The target was 50S ribosomal protein L6 from Leptospira, a component of the large ribosomal subunit, and the sequence used may represent just one domain of it.

Target sequence: MSRIGKAEIKLPDKVEVKQENANIKVKGPLGELSTPIFEGLSVKNENGIVKLERSSEDQKVVALHGLTRALLMNCVKGVSQGWEKILRSTGSVIEPKKEEKIW

The site was a largely helical surface, bordered by strands and loops, and the binder was a helical minibinder of 84 residues.

Starting design: DELLELAVEAVGRMADQGYEPEQIAFQVAMLAKTFGVETGYELARRTIRILERRGADSPAMRRLLAMLRDIRRRLERRMRELQQ

The two are predicted to dock like this:
């Protein structure tokens, strides 16, 4: 694990990220999504470079930092690629079972 | 394991804060892709159980549970195919 590793998130074009109270709002070409930001964490956005910062080294806050980063990345993908389409395709990758073999 | 528990808690908070069911389901689906099918299945399963135990009955909660149950069902199917 890296404490200061890849904390930066470079936003795709036309994606905006902003903290509003206890939520992170993400707006992009295909809509907007939100995710909670937890106590001990804050977000900074400088010219499309986003960092999630911790105010504590408490183990739970460190784990929440990683989780919140993942949730934020999901929002970024969702507003860029169409989160409703992504949601509809979840779990569909395994259909159907084909029994095509030569014996 | 600790990350899965925190993810379940985070999804529960989204529900408590009144996030739209579709947004919550989207995050569960995306986290399942990140965690892998087995861990993703557990995320969906535990999230469903926590929401059911809270006992809230609203159109939004019913819609959320329906979406999460569909996600769980799809992940279970995927797991079974991978085990063959």
């Amino acid at each position: 694990m890296s404490r200061i590793g890849k904390a930066e998130i470079k936003l795709p074009d036309k994606v905006e990220v902003k903290q509003e109270n206890a939520n992170i709002k993400v707006k992009g070409p295909l809509g907007e999504l939100s995710t909670p930001i937890f106590e001990g964490l804050s977000v900074k956005n400088e010219n499309g470079i986003v960092k999630l910062e911790r105010s504590s080294e408490d183990q739970k806050v460190v784990a929440l930092h990683g989780l919140t980063r993942a949730l934020l990345m999901n929002c970024v993908k969702g507003v860029s690629q169409g989160w409703e389409k992504i949601l509809r395709s979840t779990g569909s990758v395994i259909e159907p079972k084909k029994e095509e073999k030569i014996w | 394991d600790e990350l899965l528990e925190l993810a379940v808690e985070a999804v529960g908070r989204m529900a408590d804060q009144g996030y739209e069911p579709e947004q919550i389901a989207f995050q569960v689906a995306m986290l399942a892709k990140t965690f892998g099918v087995e861990t993703g299945y557990e995320l969906a399963r535990r999230t469903i159980r926590i929401l059911e135990r809270r006992g809230a009955d609203s159109p939004a909660m019913r819609r959320l549970l329906a979406m999460l149950r569909d996600i769980r069902r799809r992940l279970e199917r995927r797991m079974r195919e991978l085990q063959q």

At the outset, the binder's first helix lay against target residues including Phe38, Leu64 and Leu67. Its second helix met Leu33, Leu71, Asn74, Trp83 and Leu87, and its fourth reached the region around Gly91. All structures and outcomes described here were computed predictions, not measurements. Each variant was built on the working design, the best one so far, and compared with it.

Changing binder arginine 77 to isoleucine was predicted to be neutral for binding. Neither side chain at this fourth-helix position kept a steady contact with the target, so exchanging a charge for a hydrophobic group probably had little to act on. The replacement was not kept.

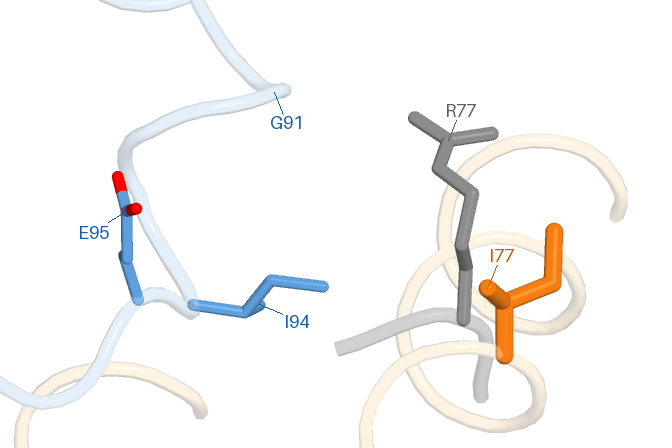
Arginine 77 to isoleucine near target Gly91, Ile94 and Glu95, with the old side chain gray, the new one orange and the target's residues blue. The close-ups each come from a single predicted structure, whose polar contacts are dashed; the text goes by what most predictions agree on, which may be fewer bonds.

With glutamine 27 to histidine and leucine 31 to lysine, both in the second helix, predicted binding was far worse. Gln27 had rested on target Leu71 and hydrogen-bonded to its backbone and to Asn74, while Leu31 had covered Leu67 and Leu71. The variant could not be placed reliably on the target and was dropped. A rigid ring may have missed the hydrogen bonds, and lysine would have brought charge to a hydrophobic patch, but the two effects could not be separated.

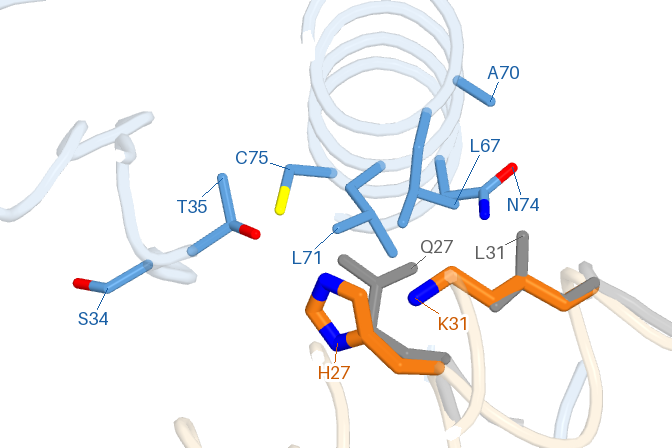
Glutamine 27 to histidine and leucine 31 to lysine, laid onto the earlier design's pose, with target Leu67, Leu71 and Asn74.

For the arginine 78 to alanine variant, the computed affinity held steady. The fourth helix lost its contact with target Ile94, while binder Met14 gained one with Leu71. The long arginine appeared dispensable, though it stayed in the working design.

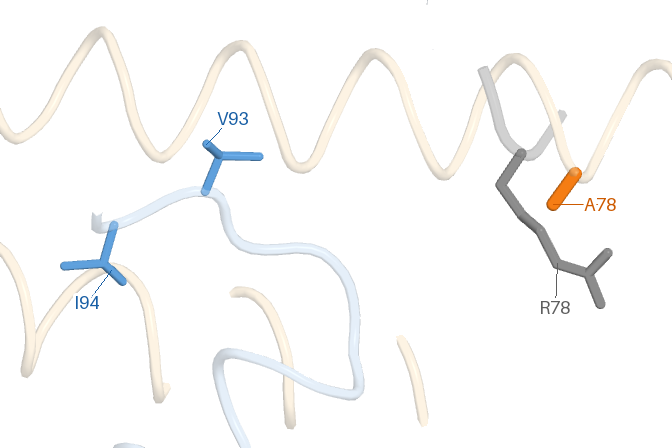
Arginine 78 to alanine beside target Val93 and Ile94.

After lysine 33 to glutamine in the second helix, predicted binding was on par with that of the working design. Lysine had only grazed target Ile86 and Thr90, and glutamine made no lasting contact. Binder Ala29 also left Thr90 and Arg78 left Ile94, suggesting that these contacts mattered little. Lys33 was retained.

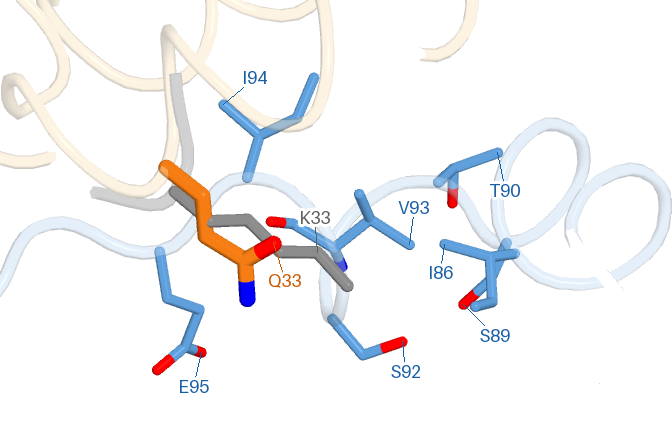
Lysine 33 to glutamine with target Ile86, Thr90 and Ile94.

Together, alanine 10 to threonine, glutamine 17 to methionine and glutamate 22 to arginine were predicted to be favorable for binding. In the first helix, Thr10 lay against target Phe38 as alanine had, and Met17 packed against Pro36, where glutamine had merely brushed Asn23. In the second, Arg22 kept the contact with Trp83, reached Leu87 and formed a salt bridge with Glu84. Binder Arg78 lost touch with Ile94. Added nonpolar packing and complementary charge were both plausible reasons, although no single replacement could be credited. All three entered the working design.

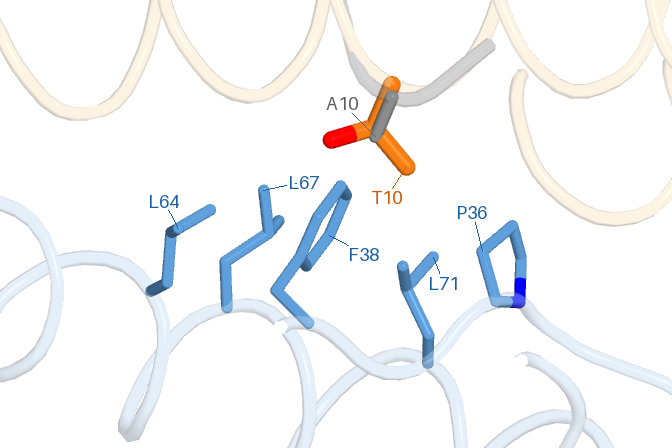
Alanine 10 to threonine with target Pro36, Phe38 and Leu67.

Under glutamine 23 to asparagine, modelled binding was essentially unaffected. Glutamine, in the second helix, had touched target Leu33 and Trp83. The shorter amide kept Leu33 but gave up Trp83 and hydrogen-bonded to the backbone of Ser34. This looked like an even trade, and it was not adopted.

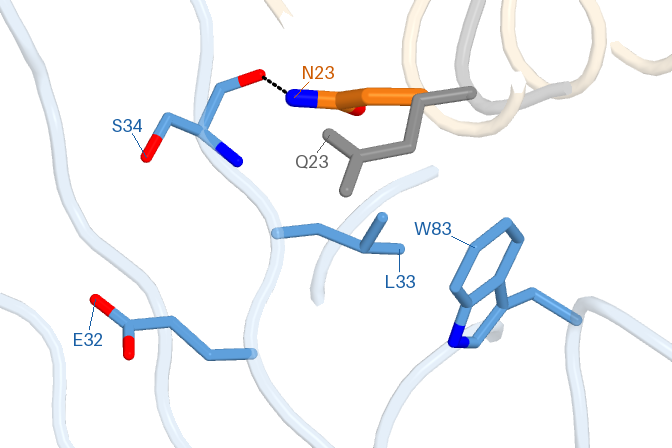
Glutamine 23 to asparagine with target Leu33, Ser34 and Trp83.

For the variant combining methionine 17 to valine, glutamine 23 to tyrosine and arginine 78 to phenylalanine, the predicted affinity changed little. Val17 no longer reached target Pro36, and Phe78 only skimmed Trp103. Tyr23 kept Leu33 and Trp83 and added a hydrogen bond to the Ser34 backbone. Elsewhere, binder Arg13 and Tyr19 lost packing while Arg22, Gln27 and Lys33 gained some. Gains and losses may have cancelled, and the working design stood.

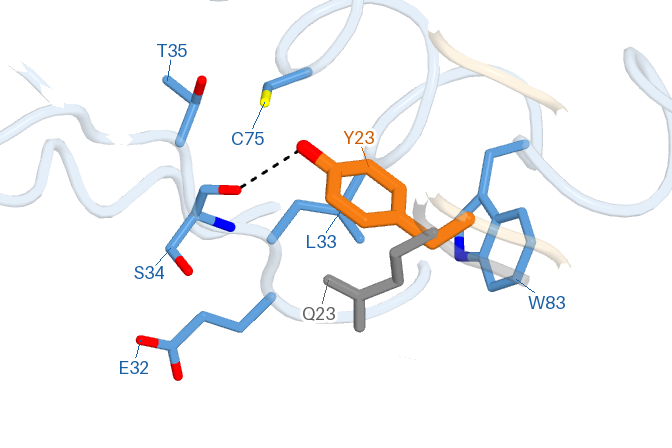
Glutamine 23 to tyrosine with target Leu33, Ser34 and Trp83.

After methionine 30 to arginine, predicted binding was worse than that of the working design. Methionine, in the second helix, had lain against target Asn74. Arginine hydrogen-bonded to that residue and reached Ile86, but brought its positive charge close to Lys77. Binder Gln23 exchanged Trp83 for a hydrogen bond to the Ser34 backbone, and Arg22 and Ala25 came away from Leu87. Repulsion and looser packing probably outweighed the new bonds, and Met30 stayed.

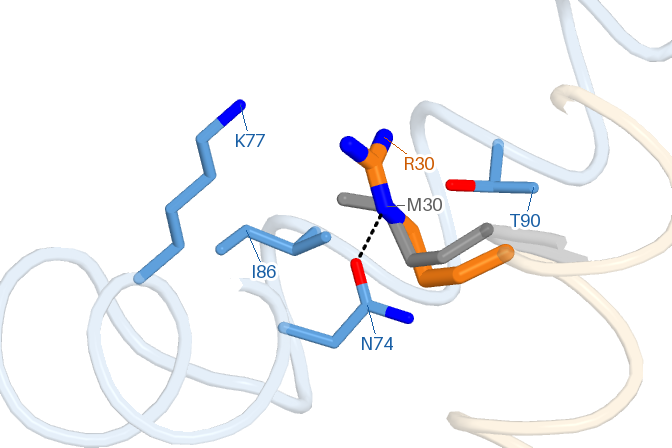
Methionine 30 to arginine with target Asn74, Lys77 and Ile86.

The combination of leucine 3 to phenylalanine, phenylalanine 26 to leucine and arginine 78 to aspartate was predicted to be unfavorable for binding. In the first helix, Phe3 met target Leu67 as leucine had, and Asp78 made only glancing contact with Val93. Phe26, in the second helix, had nestled among Leu33, Asn74, Gly78, Trp83 and Ile86, whereas Leu26 touched only Trp83 and Trp103. The binder shifted, making some new contacts but losing those of Arg22 with Trp83 and Leu87 and of Ala25 with Leu87. Loss of the pocket-filling ring was a likely cause, though it was not tested alone. The variant was set aside.

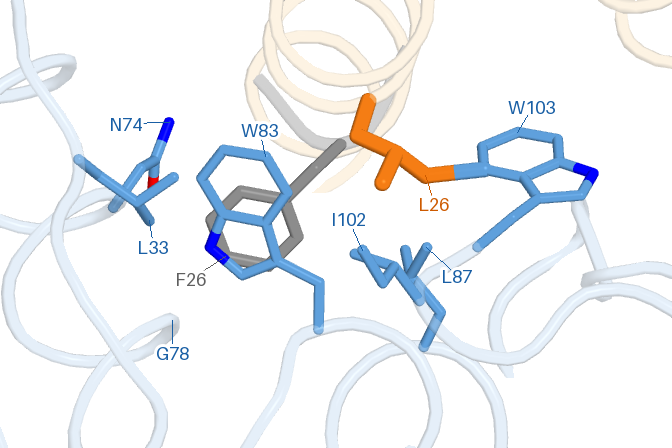
Phenylalanine 26 to leucine with target Leu33, Asn74, Gly78, Trp83 and Trp103.

Under methionine 30 to glutamine, computed binding was about the same. Glutamine, uncharged and similar in length, preserved the packing against target Asn74, which may have been all the position needed. A new salt bridge between binder Arg74 and target Glu95 brought no evident gain, and methionine was kept.

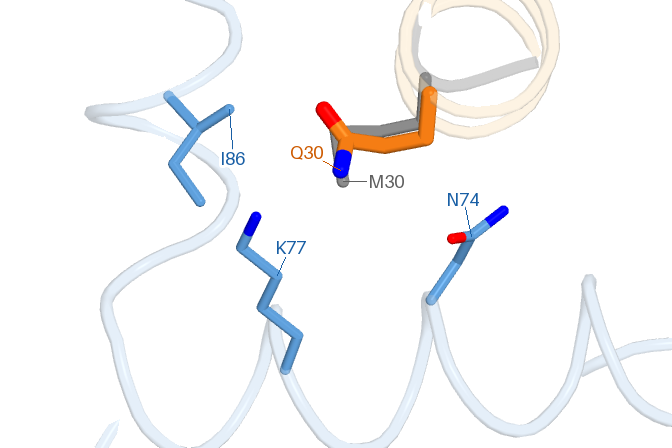
Methionine 30 to glutamine with target Asn74, Lys77 and Ile86.

For the variant with leucine 6 to tyrosine, alanine 7 to tyrosine and methionine 30 to glutamate, the predicted affinity declined sharply. In the first helix, Leu6 had fitted against target Lys60, Ala63 and Leu64, and Ala7 against Leu67. No dependable arrangement of the complex emerged, and the variant was discarded. Two large rings may have crowded these closely packed helices, but the charge introduced beside Asn74 could also have contributed.

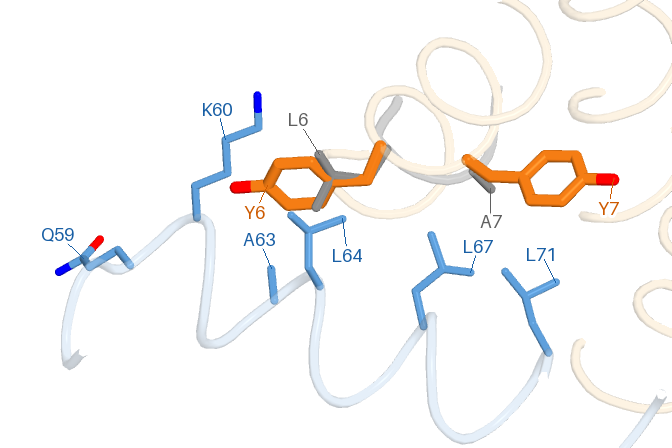
Leucine 6 to tyrosine and alanine 7 to tyrosine, laid onto the earlier design's pose, with target Lys60, Ala63, Leu64 and Leu67.

After methionine 30 to serine, modelled binding fell below that of the working design. Serine still touched target Asn74, but binder Arg22 and Ala25 lost Leu87, as they had with arginine at position 30. Since glutamine was tolerated, a fairly long, uncharged side chain may have helped to seat the second helix. Met30 remained.

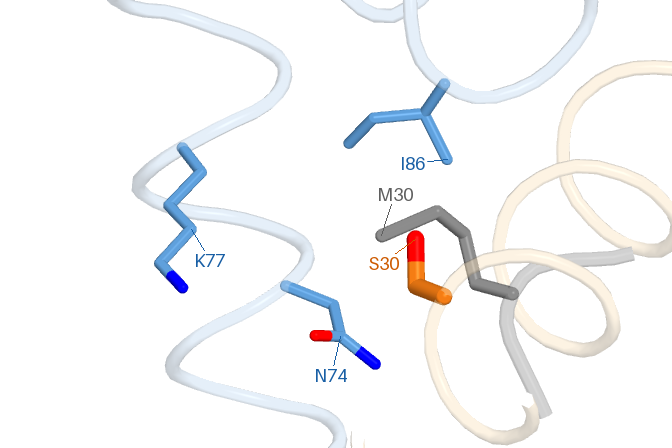
Methionine 30 to serine with target Asn74, Lys77 and Ile86.

Pairing glutamine 23 to asparagine with arginine 78 to glutamine was predicted to be neutral for binding. Asn23 again traded target Trp83 for the Ser34 backbone, and Gln78, like arginine, scarcely reached Ile94. Binder Arg22 lost Leu87 without apparent cost. Both replaced positions seemed permissive, and neither change was carried forward.

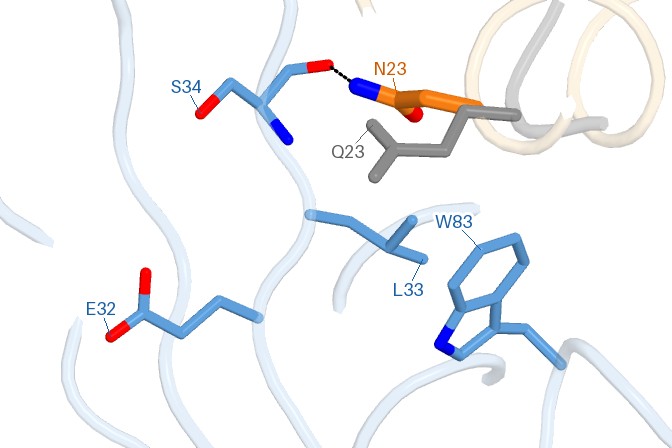
Glutamine 23 to asparagine with target Glu32, Leu33, Ser34 and Trp83.

With arginine 22 to glutamate and glutamine 23 to leucine, predicted binding was worse. Glu22 kept target Trp83 but lost Leu87 and the salt bridge to Glu84, whose charge it now shared. Leu23 held only Leu33, and binder Phe26 lost its contact with that residue. The result was consistent with a preference for positive charge at position 22, although leucine may have shared the blame. Both replacements were rejected.

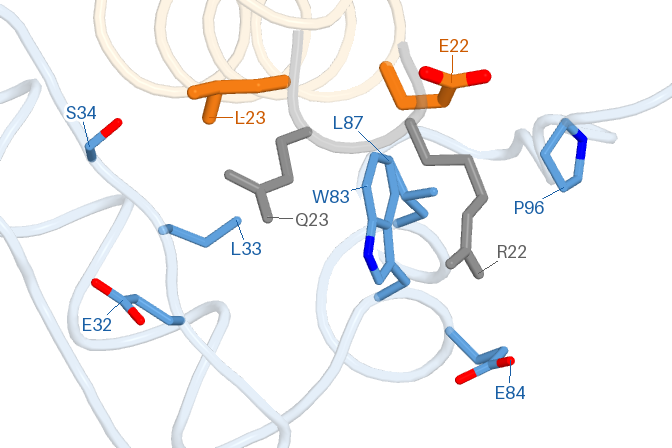
Arginine 22 to glutamate and glutamine 23 to leucine with target Leu33, Trp83, Glu84 and Leu87.

For the phenylalanine 26 to tyrosine variant, the predicted affinity improved. The ring kept its packing against target Leu33, Asn74, Gly78, Trp83 and Ile86, and the new hydroxyl allowed hydrogen bonds to the backbone of Asn74 and Gly78. As this was the only replacement, the gain belonged to it, most likely because it satisfied polar backbone groups without giving up aromatic packing. Tyr26 joined the working design.

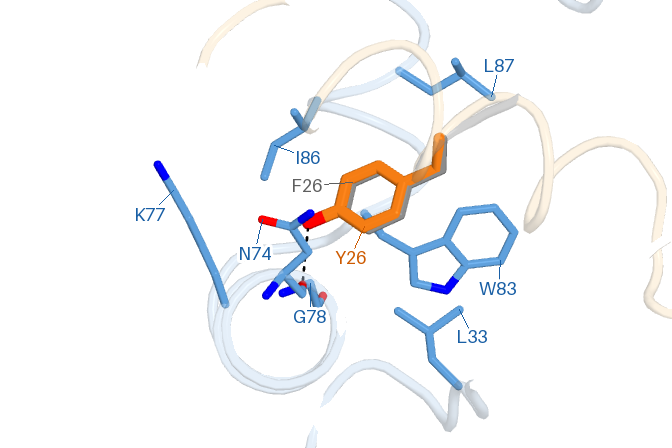
Phenylalanine 26 to tyrosine with target Leu33, Asn74, Gly78, Trp83 and Ile86.

After glutamate 2 to leucine and aspartate 70 to serine, computed binding was better than that of the working design. At the start of the first helix, Glu2 had hydrogen-bonded to target Gln59, whereas Leu2 packed against Gln59 and Ala63, extending the nonpolar face. In the fourth helix, Asp70 had hardly reached Gly91 and Ser92, whereas Ser70 hydrogen-bonded to the Ser92 backbone. Either change could have accounted for the gain, and both were kept.

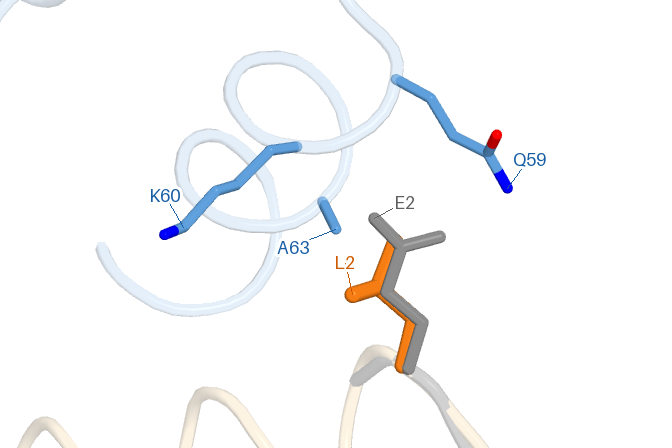
Glutamate 2 to leucine with target Gln59, Lys60 and Ala63.

This was the best design overall, with a confidently modelled interface and far better predicted binding than the start. It carried Leu2, Thr10, Met17, Arg22, Tyr26 and Ser70.

Final design: DLLLELAVETVGRMADMGYEPRQIAYQVAMLAKTFGVETGYELARRTIRILERRGADSPAMRRLLAMLRSIRRRLERRMRELQQ

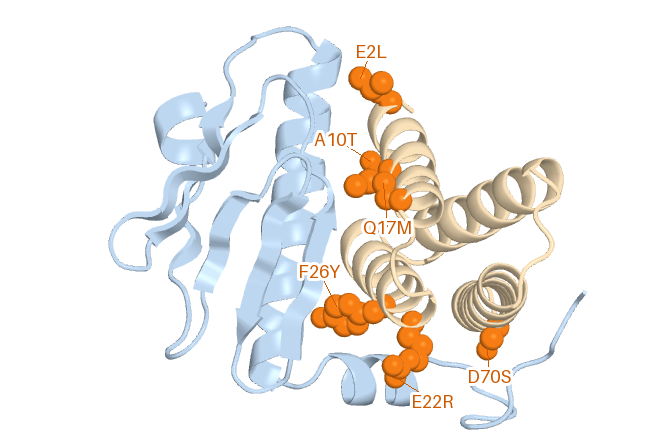
The whole final complex, with the target pale blue, the binder pale orange and the side chains that differ from the start as orange spheres.

For this target, the predictions favored an interface carried by the binder's first two helices. The clearest preference was for tyrosine at position 26, filling the pocket by target Trp83 and bonding to the backbone there. Around it, the best design had a positive side chain at 22 facing Glu84, a small one at 25 against Leu87, an amide at 27 bonding to Leu71 and Asn74, and a fairly long, uncharged one at 30. Nonpolar residues at binder positions 2, 3, 6, 7 and 31 covered the target helix from Gln59 to Leu71. Binder Thr10, Arg13, Met14, Met17 and Tyr19 met the stretch from Ser34 to Phe38, and Ser70 bonded to the Ser92 backbone. Many of these assignments rested on modelled contacts or combined replacements alone. Binder positions 23, 33, 77 and 78 appeared more forgiving.

The predictions argued against arginine or serine at binder position 30. On the less direct evidence of combined replacements, they also disfavored bulky rings at 6 and 7, negative charge at 22, loss of the ring at 26, histidine at 27 and a charge at 31 against the target's leucines.